Scientist: A glycine sits within a helix of our target, a ferritin-like domain-containing protein, leaving a spot on the site with no side chain at all.

The target is: MASDIRDLLTMGLQDTYSAETQLVEALPAMQEAATNPKLKQAFNEHLAVTQRQVERLEQVCKQLGIEPEGETCNAMEGLVEESEEIIDEVDEGPVLDAALIGAAQKVEHYEIAAYGTLTAMLKAMGETKAADLLAQTLKEEKDTDELLSQLAESEINPAAFGKPPANDQTKGSRGAA

The starting 72-residue minibinder is: GSSSGGSSSEDFEAAQAFFALAIRLDKGDLDNAPELKDRARALHDRVFAGEFSEEALEEMKEVLAAYKALQQ

Co-folded model of the target and the binder:
Amino acid sequence: MASDIRDLLTMGLQDTYSAETQLVEALPAMQEAATNPKLKQAFNEHLAVTQRQVERLEQVCKQLGIEPEGETCNAMEGLVEESEEIIDEVDEGPVLDAALIGAAQKVEHYEIAAYGTLTAMLKAMGETKAADLLAQTLKEEKDTDELLSQLAESEINPAAFGKPPANDQTKGSRGAA
Amino acid sequence: GSSSGGSSSEDFEAAQAFFALAIRLDKGDLDNAPELKDRARALHDRVFAGEFSEEALEEMKEVLAAYKALQQ
Repeated sequence: MASDIRDLLTMGLQDTYSAETQLVEALPAMQEAATNPKLKQAFNEHLAVTQRQVERLEQVCKQLGIEPEGETCNAMEGLVEESEEIIDEVDEGPVLDAALIGAAQKVEHYEIAAYGTLTAMLKAMGETKAADLLAQTLKEEKDTDELLSQLAESEINPAAFGKPPANDQTKGSRGAA
Repeated sequence: GSSSGGSSSEDFEAAQAFFALAIRLDKGDLDNAPELKDRARALHDRVFAGEFSEEALEEMKEVLAAYKALQQ
């Protein structure tokens, strides 16, 4: 039992560390591609948050005697690739903003599930301080997901449906994200 | 290998998939299967509180299998 849960924890920590370091590298391009100022700000703020989350993972790994680097997180690699394809294929504007929110929320949901699992395993091992650290990350990811939903509903999805300027009748045929 | 507990990456992926399901319960997933939904919520709450055991992992896999069966 204990050796099995330590193996799971090690693999989970290494996978999540890879995911976070990939996200740190991807967020600047998402921020640059976004048009809505609140979305740009959300990506900038999440970059800073994610960098602290990388440091927090390094702290947890050090406390447990685990090397944070391991195999590449294939799931996050795929999510990042999808966001890059979206940026290349969709013109800048509210439709791209809506697509970027969708891509970002897939990332957040992946990470919420990962940190929930890691926190549960750390609690089961009696590693209360480490569990509290990753529970902080779990809350941060949930807060970002909620912020993105609110931004989509209040501003970005309505704009993507084609709320035209007075001199421009751009028809919004795309569905809500 | 076998000394590291074998299928550890598959077991972590299963646990993470279960936690992903728990996210979707708040968004209405399994509203049409309330007994399974209640089972999943109760298991999630126990596991998140630290009842992460081999038996809990097997129950997480059972819930996931039942969930997938409903999607067919």

What lies against that glycine?

Colleague: That is target Gly116, covered by binder Phe19 from helix 1 and Phe48 from helix 2. Every structure and outcome here is computed, with nothing measured at the bench. Each candidate is compared with the parent, the best design so far.

Scientist: What does F19M+K27P+F48I do?

Colleague: Binder Phe19 rests on target Ala113, Gly116 and Thr117, and Lys27 grazes target Asp145. Phe48 covers target Gly116, Thr119 and Leu138, its backbone hydrogen-bonding to Lys123. The candidate ranks worse. Met19 keeps its partners, but Ile48 retains only the backbone bond and Pro27 has no lasting contact. Lost packing or a proline-strained helix could be responsible.

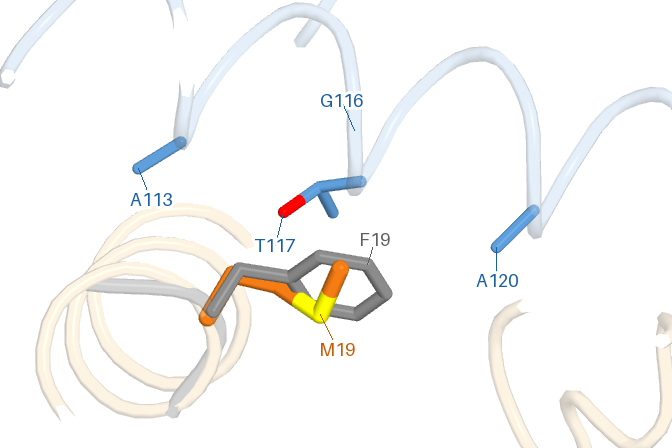
F19M beside target Ala113, Gly116 and Thr117, with the old side chain gray, the new one orange and target residues blue. Throughout, dashed lines are the polar contacts of just the one model drawn; the discussion ignores those that don't recur across predictions.

Scientist: And G5A+D11Y?

Colleague: Binder Gly5, in a loop, has no regular partner, while Asp11 on helix 1 brushes target Leu8. The modelled interface deteriorates sharply. No reliable placement emerges, and those sparse original contacts don't explain why.

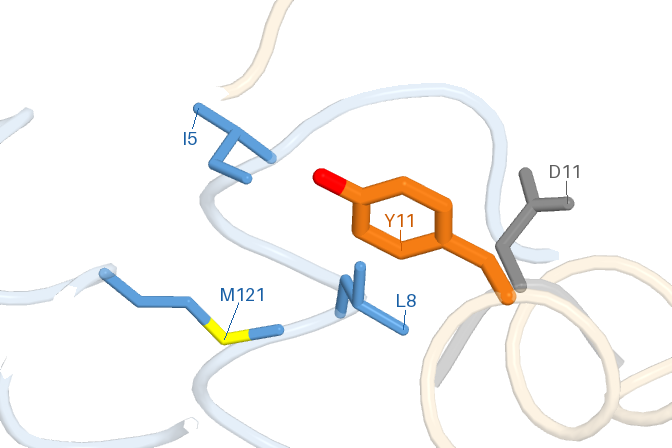
D11Y near target Ile5, Leu8 and Met121.

Scientist: What about S4V+F12R+F48Y?

Colleague: Besides Phe48, this changes the binder's unengaged loop residue Ser4 and helix 1's Phe12, which lies against target Leu8, Gly12, Thr117, Leu118 and Met121. It is predicted to bind far worse, with an uncertain pose. Putting charged arginine into that largely nonpolar patch is a plausible cause.

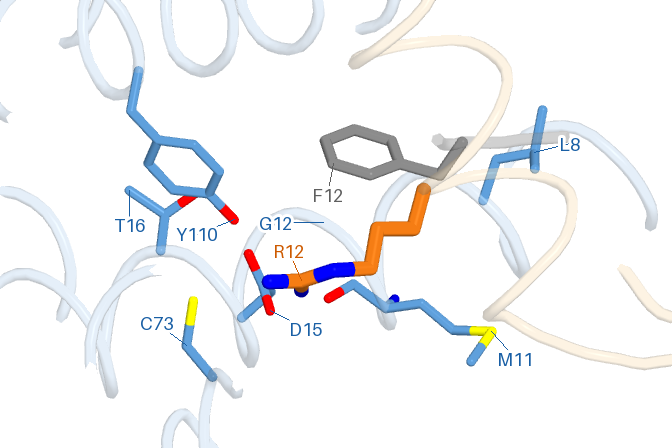
F12R laid onto the parent's pose, near target Leu8, Gly12 and Asp15.

Scientist: How does S9V+F19S+F52M fare?

Colleague: Binder Ser9 skims target Met11, Phe19 covers the glycine, and loop residue Phe52 meets target Leu8, Ala120 and Met121. The candidate ranks far worse and cannot be placed confidently. Removing both rings probably sacrifices too much hydrophobic surface.

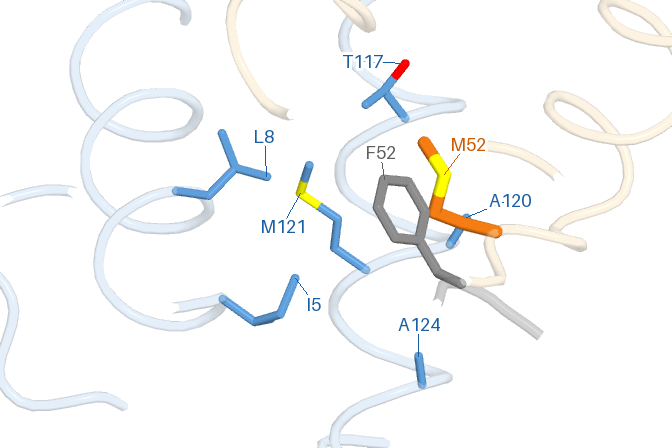
F52M among target Leu8, Ala120 and Met121.

Scientist: And I23Y+V47I?

Colleague: Binder Ile23, on helix 1, touches target Ile112 and Ala113; Val47, on helix 2, just reaches target Ala120. The modelled interface improves, making this the parent. Tyr23 spans target His109, Ile112, Lys142 and Asp145, hydrogen-bonding to the last, and binder Phe19 gains target Ala120. Ile47 stays marginal, so the ring's longer reach seems the likelier contributor.

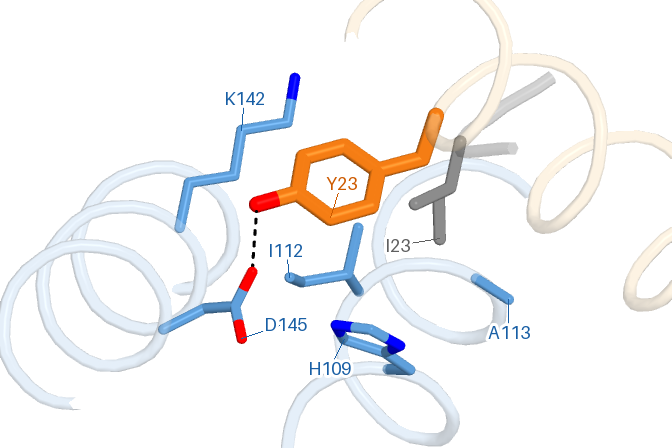
I23Y with target His109, Ile112, Lys142 and Asp145.

Scientist: What comes of F19Y+F48L?

Colleague: Binder Phe19 now stretches from target Ala113 to Ala120, and Phe48 leans on target Thr119 and Leu138. The pair is predicted to be very damaging. Tyr19 keeps the same neighbours, but Leu48 merely brushes target Lys123. Lost packing may matter, as may the cost of burying a hydroxyl.

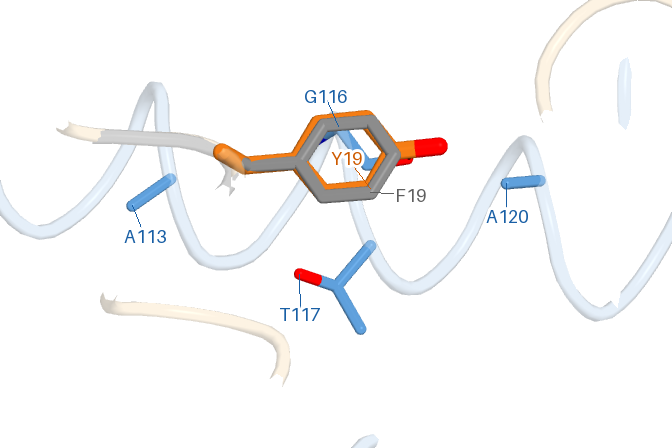
F19Y over target Ala113, Gly116, Thr117 and Ala120.

Scientist: And F19Y+G50D?

Colleague: Binder Phe19 changes again, now with loop residue Gly50, which lies lightly against target Ala120, Lys123 and Ala124. This ranks far worse, without a dependable pose. Suspicion of the hydroxyl grows, although aspartate might independently distort the loop.

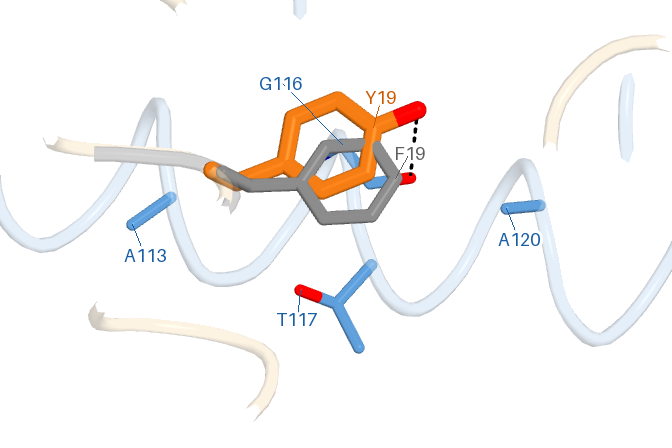
F19Y facing target Gly116, Thr117 and Ala120.

Scientist: What happens with F12L+F19H?

Colleague: Binder Phe12 contacts target Gly12, Thr117, Leu118 and Met121, adjoining Phe19's patch. The modelled interface deteriorates greatly. Leu12 instead meets target Leu8, Met11 and Gly12, while His19 holds only target Ala113 and Gly116. Both smaller side chains lose target Thr117, and new contacts there from binder Ala15 and Gln16 apparently cannot compensate.

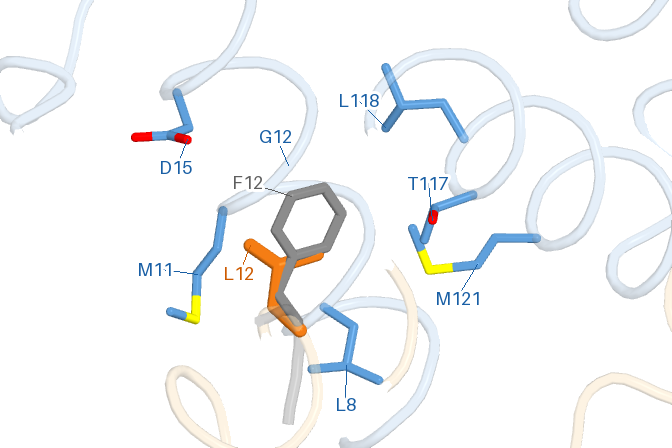
F12L amid target Leu8, Met11, Gly12 and Met121.

Scientist: How about S9M+Y23V+F48D?

Colleague: Binder Ser9 borders target Met11, Tyr23 bonds to target Asp145, and Phe48 covers target Thr119 and Leu138. Predicted binding is worse. Met9 gains packing against target Met11 and Asp15, but Val23 and Asp48 scarcely reach the target, and binder Lys27 loses a salt bridge to Asp145. Losing the rings probably outweighs the gain.

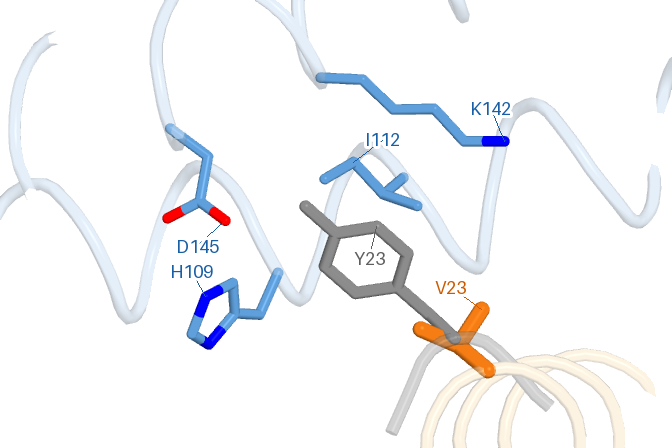
Y23V opposite target His109, Ile112 and Asp145.

Scientist: And F12Y+Q16H+Y23F?

Colleague: Between binder Phe12 and Tyr23, whose partners are as before, Gln16 lies on target Tyr110, Ala113 and Ala114, hydrogen-bonding to Tyr110's backbone. The candidate ranks better and becomes the parent. His16 preserves those interactions, Tyr12 keeps its partners except target Leu118, and Phe23 gives up target Asp145. That hydrogen bond seems dispensable, but the contacts don't explain the gain.

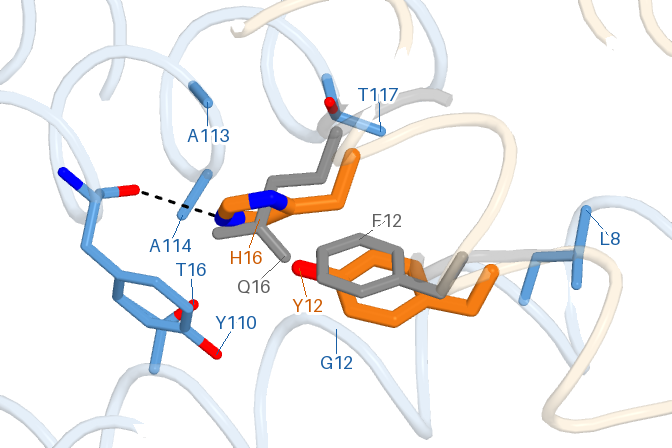
F12Y+Q16H near target Gly12, Tyr110, Ala114 and Thr117.

Scientist: What does A20F+I47T+A49L do?

Colleague: Binder Ala20, Ile47 and Ala49 graze target Ala113, Ala120 and Lys123, respectively. The mutations are predicted to be highly damaging. Phe20 adds packing against target His109 and Ala113 while the others remain peripheral, so the contacts offer no explanation. Perhaps the binder's own helices pack less well.

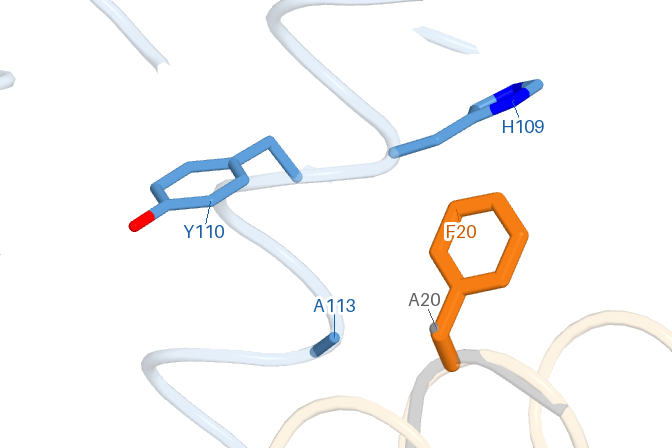
A20F beside target His109, Tyr110 and Ala113.

Scientist: And H16F+A20W?

Colleague: Binder His16 bonds to target Tyr110's backbone, with Ala20 a helical turn away beside target Ala113. The candidate ranks far worse. The binder shifts, leaving Phe16 on target Ile5 and Trp20 without a stable partner. Phenylalanine's ring cannot supply that hydrogen bond, and the added bulk may prevent the original fit.

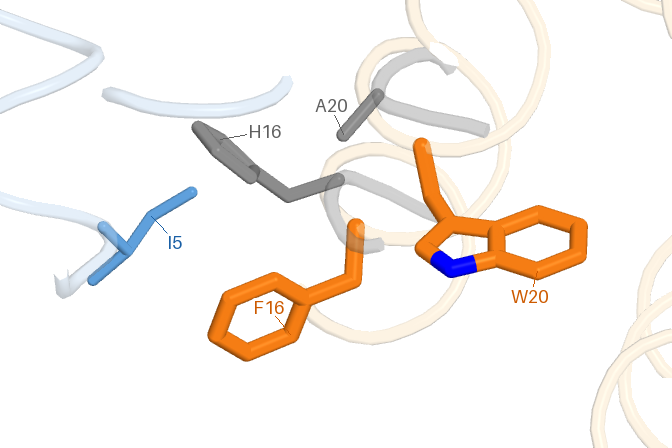
H16F+A20W with target Ile5, the parent laid onto the candidate's pose.

Scientist: What about F19Y+F48L+E54D?

Colleague: Binder Phe19 and Phe48 flank target Gly116, while Glu54, on helix 3, touches target Met1 near the similarly charged Asp4. Binding is predicted to be much worse. Tyr19 retains its neighbours, Leu48 again loses its packing, and Asp54 moves to target Ala2. The recurring F19Y+F48L pair is the likeliest cause.

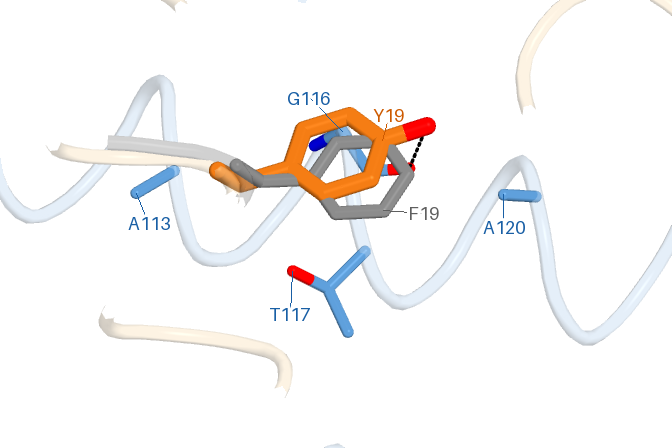
F19Y against target Ala113, Gly116 and Ala120.

Scientist: How does A20M+F23G+K27R turn out?

Colleague: Binder Ala20 borders target Ala113, Phe23 covers target His109, Ile112 and Lys142, and Lys27 pairs with target Asp145. The modelled interface deteriorates severely. Met20 reaches target His109 and Ala113, and Arg27 keeps the salt bridge while bonding to His109, but Gly23 loses contact. Glycine probably both leaves a gap and loosens the helix.

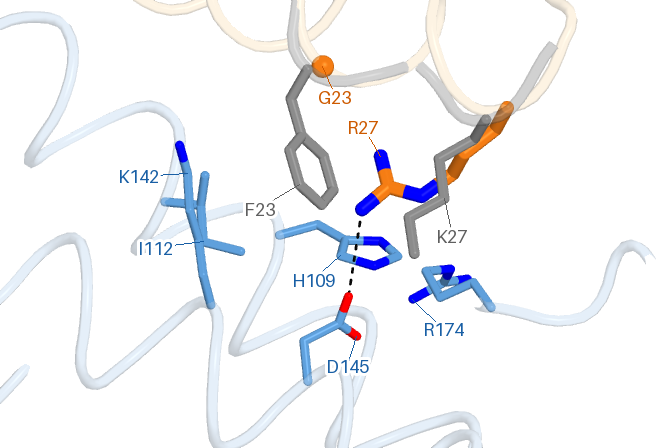
F23G+K27R near target His109, Ile112, Lys142 and Asp145.

Scientist: And S8T+A20M+F48Y?

Colleague: Binder loop residue Ser8 skims target Leu8 and Met11, Ala20 borders target Ala113, and Phe48 covers target Gly116, Thr119 and Leu138. The set is predicted to be tolerated, ranking about level, so the parent stays. Tyr48 preserves the ring's contacts, and Thr8 and Met20 add packing, while Phe23 loses target Lys142. This suggests that F48Y and A20M were not the main problems earlier.

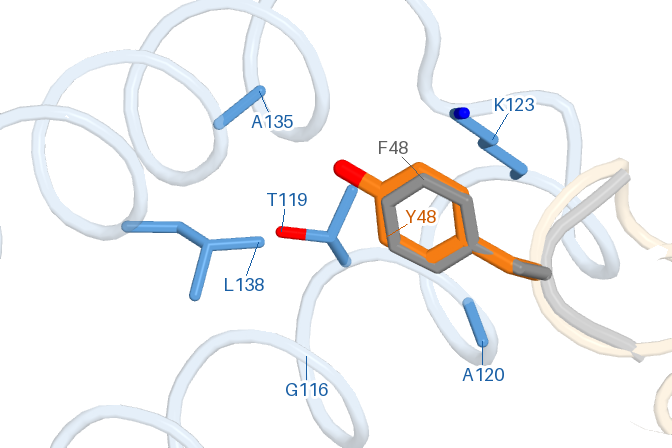
F48Y beside target Gly116, Thr119, Lys123 and Leu138.

Scientist: Which design is best overall?

Colleague: The one carrying F12Y+Q16H+I23F+V47I relative to the start. It ranks far better than the starting design, with a confidently predicted interface.

Its sequence is: GSSSGGSSSEDYEAAHAFFALAFRLDKGDLDNAPELKDRARALHDRIFAGEFSEEALEEMKEVLAAYKALQQ

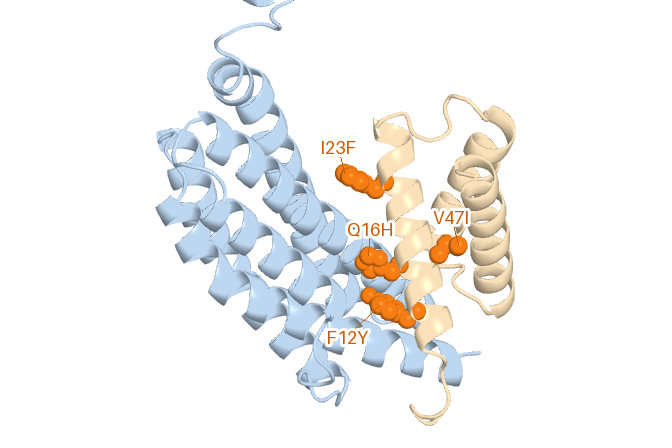
The final complex, with the target pale blue, the binder pale orange and side chains differing from the start as orange spheres.

Scientist: So what does this target want from a binder?

Colleague: The predictions favor aromatic rings over its glycine- and alanine-rich helical surface, though the mutations come in groups, so individual preferences are inferred. On binder helix 1, that means Phe or Tyr at 12 against target Gly12 and Met121, Phe at 19 over target Gly116, and Phe or Tyr at 23 reaching target His109 and Ile112. Position 16 suits a donor, His or Gln, for target Tyr110's backbone, and Lys27 complements target Asp145. Beyond that helix, they favor Phe or Tyr at 48 against target Thr119 and Leu138, and keeping Phe52 against target Leu8 and Met121.

They disfavor candidates that shrink or charge those rings, add polarity at 19, place large aromatics at 20, or put glycine or proline into helix 1. Extra contacts around the rim are not predicted to make up for a lost central ring.